Side-chain edits in a minibinder against the terminase small subunit

The target is a terminase small subunit, a protein that helps package viral DNA. The site considered here is mostly helical, with connecting loops, and mixes hydrophobic, polar and charged side chains.

Target sequence: MSQDYVAMPEDFEDPRFAEHNQALFDEFIDLVIQGHDMRAAFALVFGMEVATDNYTGQRILCTQRNPYYKMRFKKRMEEMPLKDLWSVKGAIHNLVKLVRDPEVAASAKLNAIRELNIIYGITMIDENGNSKMGRSMDDFYKDFGEAAKEGEQFSRH

Starting 85-residue binder: MKVYKVDNLLLNGEEKLEESVKLPAFNSYDGDVEIEIDKDLNVYVYVDSPELQKILDNQEDYDIYVFYDPGTKHAEFLIRRKRKR

Modelled complex:
């Protein structure tokens, strides 16, 4: 059910607004910690009407400045086991964000792609240095060409 | 693999796409998700996970969003069980 109000950015910074909407703030914080895009998380939690206009970026910034947000985010980060903060899915998310960021240098993107290939099992390295990366590229492409029919060729170097 | 139409699209920075896109979408659930957005902004979600398929079979019980940023080629898939208010 959509609401008729459109909360302004200043509302999201108001401690009283957070007090009345703690469940929504907590849910937004959890999505951000899980690595979701803040605009997507904001839309899901607070609704499309506050997430699809010219004030959305400012609303998100004001939310992050709210004293409730700062305190709760810190507590959630401290309570969360290190293992949950650094998970395989979380690592993949961060690496993909680096690859897709136009402000990131090409060398950093290449390193992120190498790590993703290791995580996904495209590249395997044993303790002796023998790997699928040590195999010919023909062997590698044959494995993917036969198993996947996505129509897109991976460049393997 | 099943394909589902999803109604909620958050398109960052643009109101229109120059061409159809199909790409993996980040999600925090158990299961891989691929999304497709055509030039008319119809959104299709491809899932293999039985758990995600069950959710998408019952979309009336959930808020389901696809986020896409054309500038970074980044997509996300987000689900929330509807709140009772």
């Amino acid at each position: 059910m959509s609401q008729d109000y459109v909360a302004m950015p200043e509302d999201f910074e108001d401690p009283r607004f957070a007090e009345h909407n703690q469940a929504l703030f907590d849910e937004f914080i959890d999505l951000v910690i899980q690595g979701h895009d803040m605009r997507a998380a904001f839309a899901l939690v607070f609704g499309m009407e506050v997430a699809t206009d010219n004030y959305t970026g400012q609303r998100i910034l004001c939310t992050q400045r709210n004293p409730y947000y700062k305190m709760r985010f810190k507590k959630r980060m401290e309570e969360m086991p290190l293992k949950d903060l650094w998970s395989v899915k979380g690592a993949i998310h961060n690496l993909v964000k680096l690859v897709r960021d136009p402000e990131v240098a090409a060398s950093a993107k290449l390193n992120a792609i190498r790590e993703l290939n290791i995580i996904y099992g495209i590249t395997m390295i044993d303790e002796n240095g023998n790997s699928k990366m040590g195999r010919s590229m023909d062997d590698f492409y044959k494995d993917f060409g036969e198993a996947a029919k996505e129509g897109e060729q991976f460049s393997r170097h | 693999m099943k394909v589902y139409k999803v109604d909620n699209l958050l398109l960052n920075g643009e109101e229109k796409l120059e061409e159809s896109v199909k790409l993996p979408a980040f999600n925090s659930y158990d299961g891989d998700v691929e999304i497709e957005i055509d030039k008319d902004l119809n959104v299709y979600v491809y899932v293999d996970s039985p758990e995600l398929q069950k959710i998408l079979d019952n979309q009336e019980d959930y808020d389901i969003y696809v986020f896409y940023d054309p500038g970074t080629k980044h997509a996300e898939f987000l689900i929330r069980r509807k709140r009772k208010r």

At the start, binder strands 6 and 7 lie across target A40, A43 and L44 and extend toward target H93 and R100, while the binder loop at positions 26–29 meets target H36 and K89. All structures and binding outcomes are computed predictions, not measurements. Each variant is built on the best design so far, called the baseline, and every edit is to the binder.

1. The edit F26→L is made, and the predicted outcome for binding is a decline. In the baseline, F26 rests against target H36, K89 and H93. The variant cannot be placed reliably, so its contacts are unknown, but a flat ring plausibly suits the two histidines better than a branched chain does. F26 is retained.

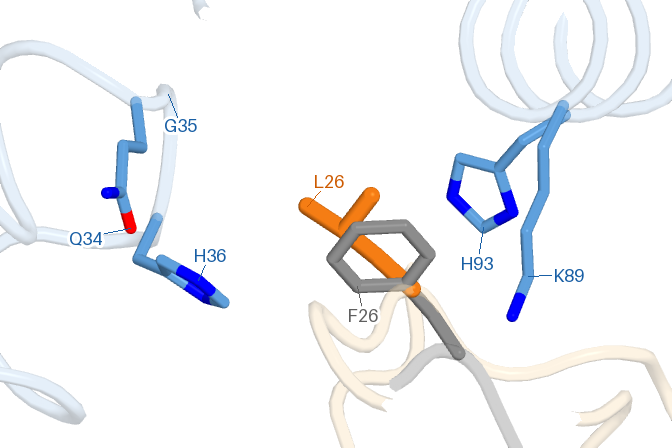
F26→L near target H36, K89 and H93, with the old side chain in gray, the new one in orange and target residues in blue. Here and below, any dashes link polar atoms that lie close in one sampled model; a bond that most other predictions lack is treated as absent in the text.

2. Predicted binding after Y65→V is far better than that of the baseline. On strand 6, tyrosine touches target A43, L44 and M48, whereas valine reaches only the first two. Binder N8 now meets target M48, and binder L10 shifts from there to target R39. A compact, strand-favoring side chain may let the sheet settle more comfortably against this helix. The variant becomes the baseline.

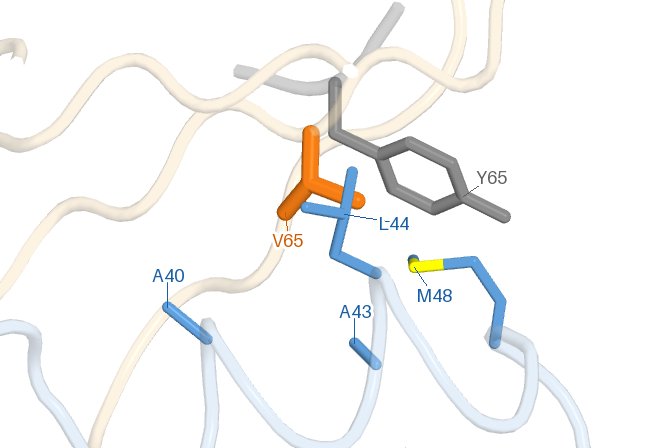
Y65→V beside target A40, A43, L44 and M48.

3. Swapped into the baseline, L9→Q/L10→V/F67→K/E76→R is predicted to impair binding severely. Beforehand, F67 covers target D37, R39 and A40, L10 touches target R39, and E76 hydrogen-bonds to target H36 and the D37 backbone. No dependable arrangement emerges afterward. Added positive charge near target R39 is a possible cause, although no edit is isolated. The baseline stands.

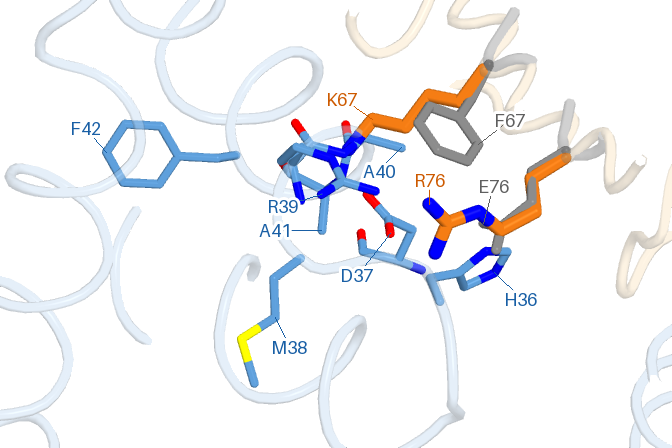
E76→R and F67→K, overlaid on the baseline pose, with target H36, D37, R39 and A40.

4. The variant N12→H/T72→S/A75→L/R80→A is a predicted regression from the baseline. Histidine at loop position 12 preserves the hydrogen bond to target R39, and positions 72 and 75 lose only marginal contacts. On strand 7, A80 still touches target L44 but lacks arginine's salt bridge to target E27 and its hydrogen bonds to the helix backbone. That is the most visible loss, though not necessarily the cause. None of the edits is kept.

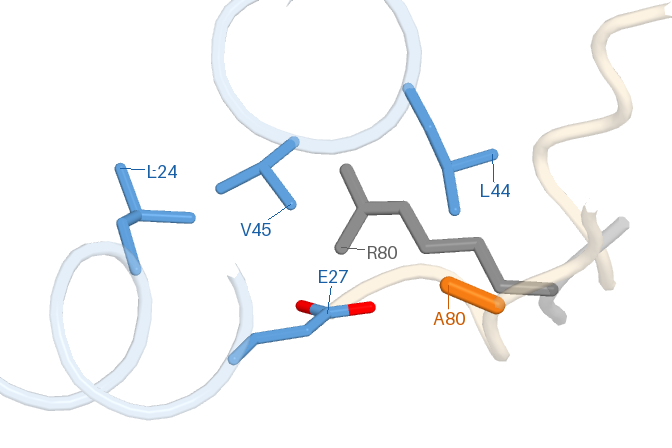
R80→A with target L24, E27, L44 and V45.

5. The edits F26→Y/T72→I/R80→A are made, and the computed outcome is essentially no change. Y26 keeps a ring against target H36 and H93 and adds a hydrogen bond to the target Q34 backbone, while I72 leans on target R100. The salt bridge from position 80 again disappears, as does the packing of binder H74 on target H93. Either the gains offset these losses or the bridge matters little. The baseline is unchanged.

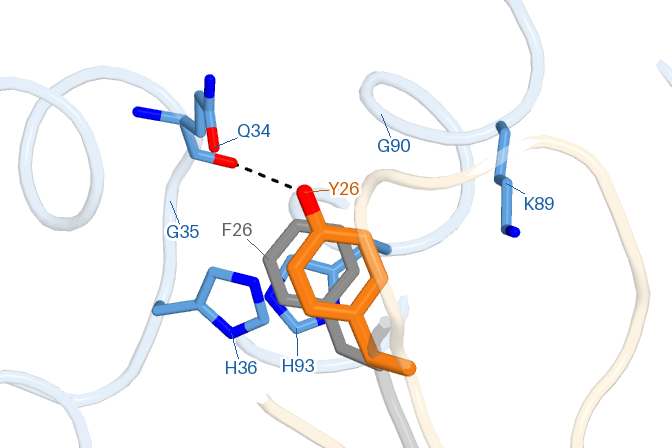
F26→Y among target Q34, H36, K89 and H93.

6. Modelled binding after F77→L is on par with that of the baseline. This strand 7 phenylalanine has no persistent target contact, and leucine only grazes target H36, which probably explains the tolerance. Binder R80 gains a contact with target V45 without evident benefit. The edit is not adopted here.

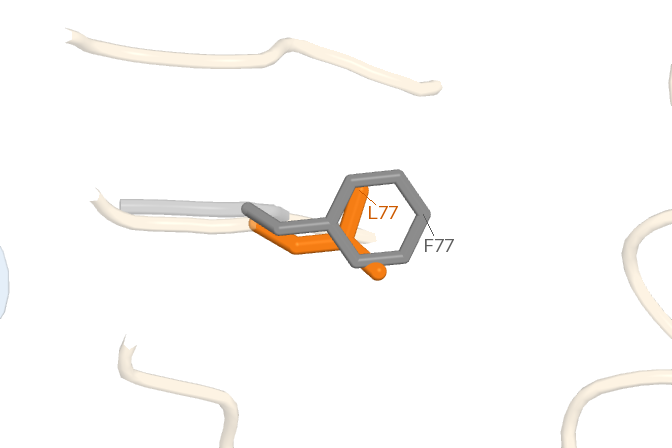
F77→L, with no target residue near enough to be drawn.

7. Introduced into the baseline, F67→A/K73→G/H74→T greatly boosts predicted binding. T74 stays against target K97 but gives up histidine's hydrogen bond to target H93, which now bonds to binder E76. The backbones of binder T72 and G73 both gain hydrogen bonds to target R100. Meanwhile, A67 loses most of the ring's packing, and binder N12 releases target R39. Smaller side chains may let the start of strand 7 approach the target helix, but the credit belongs to the set. All three edits enter the baseline.

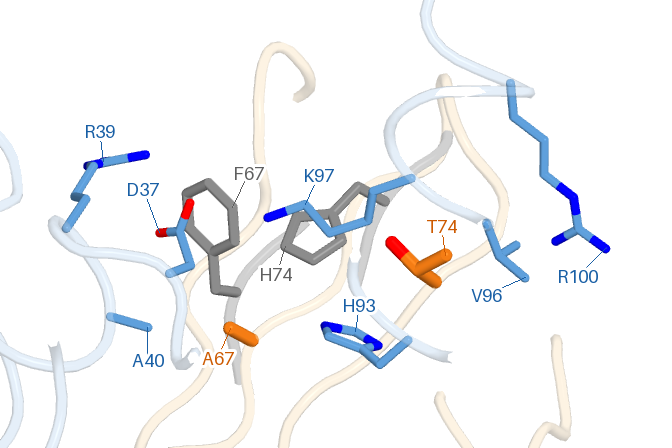
H74→T and F67→A with target D37, R39, A40, H93, K97 and R100.

8. The variant N8→Y/L10→F/T74→Q is a large regression in predicted binding. On strand 2, Y8 loses target M48, while F10 reaches target R39, A43 and T52. Q74 bonds to the target H93 backbone and touches V96 and K97, but binder T72 comes away from target K97 and D101. The added bulk may unseat neighboring residues even as it creates contacts. The edits are discarded.

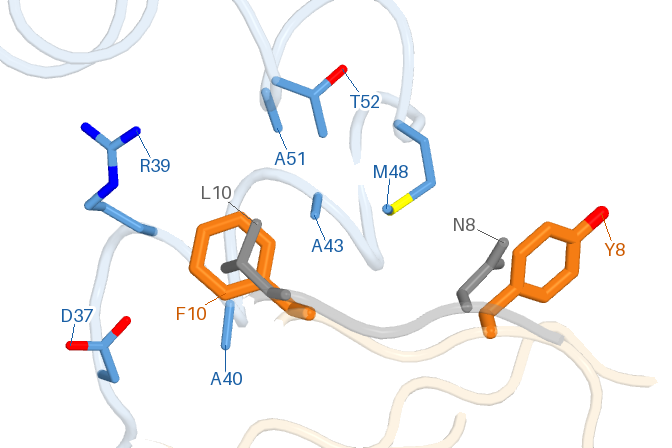
L10→F and N8→Y near target R39, A43, M48 and T52.

9. With F26→T/D63→V/V65→I, the expected outcome for binding is a steep decline. T26 hydrogen-bonds to target H93 but no longer covers H36 or G90, and the rest of its loop loses hydrogen bonds to target Q34 and K89. V63 meets target L44, and I65 extends to target A43 and M48, as tyrosine did. A loosened loop and crowding at position 65 are both plausible explanations. The baseline is retained.

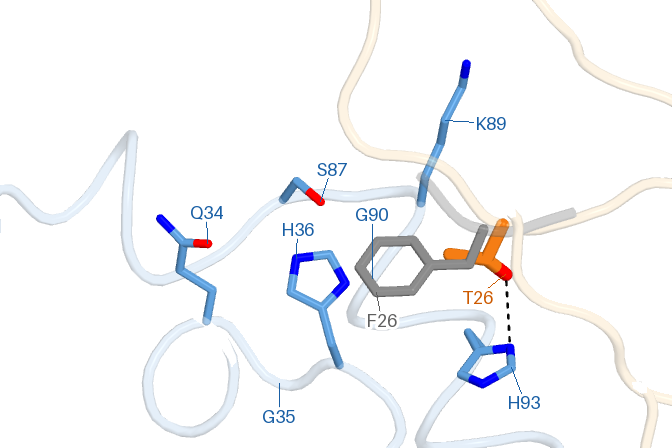
F26→T with target H36, K89, G90 and H93.

10. Predicted binding after N12→S/S28→F/A75→T/E76→R is far worse than that of the baseline. In the baseline, S28 hydrogen-bonds to target Q34 and H36, while E76 bonds to target H36, H93 and the D37 backbone and pairs with K97. The variant's placement is too uncertain to yield contacts. Arginine would replace attraction to that lysine with repulsion, and both variants carrying it fare badly, though always alongside other edits. Nothing is carried forward.

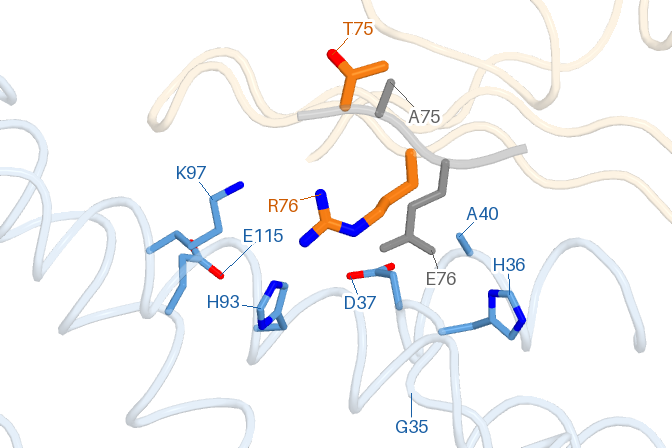
E76→R and A75→T near target H36, D37, H93 and K97.

11. Swapped into the baseline, L9→G impairs modelled binding. Either residue merely brushes target M48, but the neighbors on strand 2 rearrange: binder N8 loses M48, and L11 replaces L10 against target R39 and A40. Glycine is flexible and a poor strand former, so the cost is probably indirect. L9 stays.

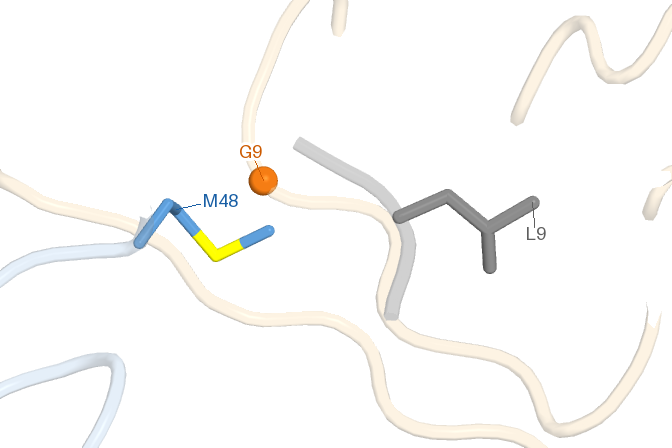
L9→G beside target M48, with the old binder overlaid on the new pose.

12. The variant S28→Q/A67→F/G73→K/F77→L is a predicted improvement on the baseline. Q28 keeps the hydrogen bond to target H36, loses the one to Q34, and lies against both residues. The restored F67 covers target D37 and A40, and binder L11 gains a backbone hydrogen bond to target R39. The restored K73 retains the backbone bond to target R100, which therefore does not require glycine, and L77 remains peripheral. Fuller packing at positions 28 and 67 may explain the gain. This variant becomes the baseline.

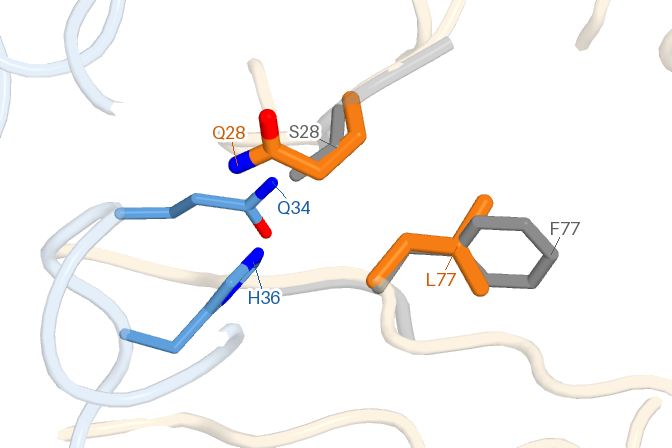
S28→Q and F77→L with target Q34 and H36.

13. The edit N27→Q is made, and predicted binding is about the same. Asparagine holds target K89 through both backbone and side chain, whereas glutamine scarcely contacts it. The backbone of binder G31 bonds to that lysine instead, which may compensate. The baseline keeps N27.

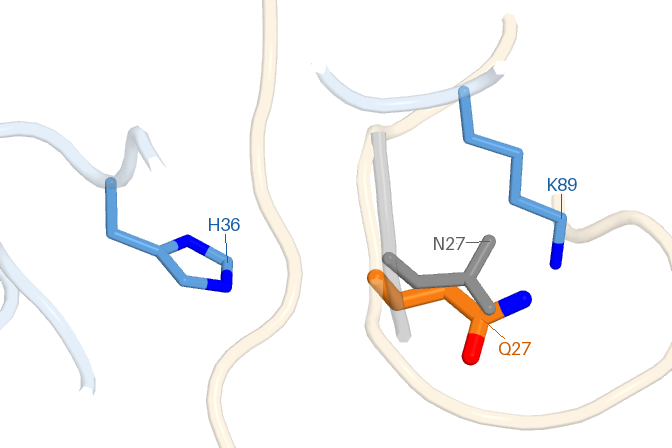
N27→Q beside target H36 and K89.

14. Computed binding after N8→E/L9→R/F26→L/F67→Q is worse than that of the baseline. L26 keeps the ring's partners except target G35, and Q67 still meets target D37 and A40. Strand 2 changes more: E8 largely leaves target M48, binder L10 leaves target R39 and A40, and binder L11 trades its hydrogen bond for packing on target A40 and M48. Both this shift and F26→L, unfavorable alone in variant 1, may contribute. The edits are dropped.

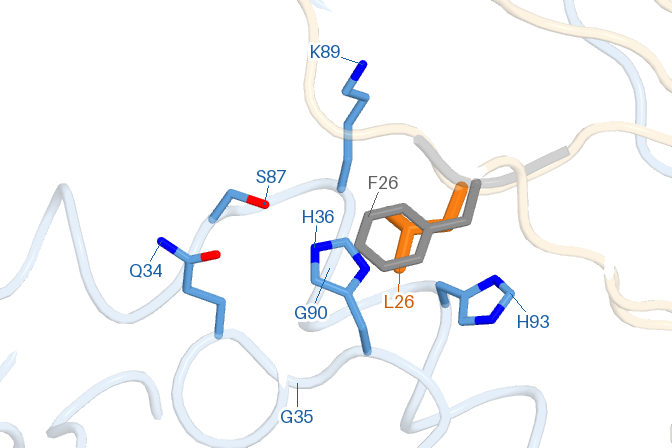
F26→L among target G35, H36, K89, G90 and H93.

15. Placed in the baseline, L10→G/F67→N/I79→Y/R80→Q sharply impairs predicted binding. G10 loses leucine's contacts with target R39 and A40, and Q80 loses the salt bridge to target E27. N67 keeps the same partners with a smaller, polar side chain, while position 79 stays marginal. Binder E76 also forfeits its packing on target D37 and its hydrogen bond to H93. The damage is plausibly cumulative, and the baseline stands.

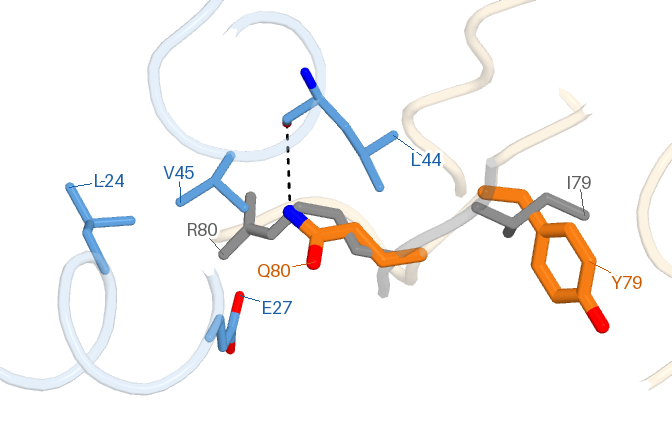
R80→Q and I79→Y near target L24, E27, L44 and V45.

The best design overall is variant 12, which differs from the start by S28→Q/Y65→V/H74→T/F77→L. Its interface is modelled with confidence, and its predicted binding is far better than that of the start.

Final sequence: MKVYKVDNLLLNGEEKLEESVKLPAFNQYDGDVEIEIDKDLNVYVYVDSPELQKILDNQEDYDIVVFYDPGTKTAELLIRRKRKR

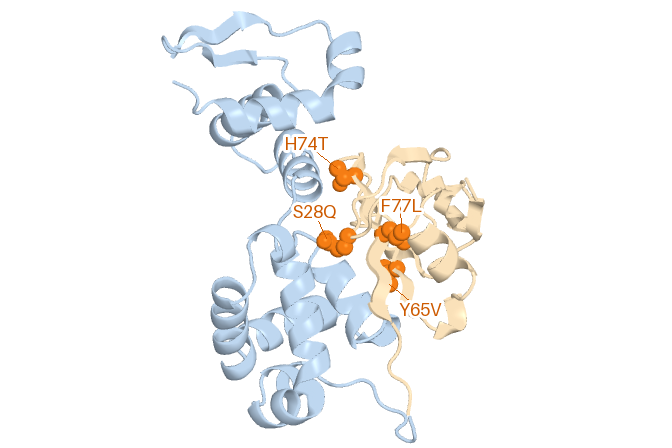
The whole final complex, with the target in pale blue, the binder in pale orange and side chains that differ from the start as orange spheres.

The predictions favor a binder with an aromatic ring at position 26, against target H36 and H93, and a glutamate at 76 that links those histidines and target K97. Over target A40 and L44, they favor compact valine at 65, the clearest single-edit gain, supported by hydrophobic L10, F67 and L78. Threonine at 74 and glutamine at 28 also appear favorable, though only combined edits support them. Binder backbone hydrogen bonds to target R39, K89 and R100 complete the interface, along with a salt bridge from R80 to target E27 that may be dispensable. Binder positions 27 and 77 tolerate conservative edits. The predictions disfavor leucine at 26, tyrosine at 65 and glycine in strand 2 and, less certainly, arginine at 76 and added bulk at 8, 10 and 74.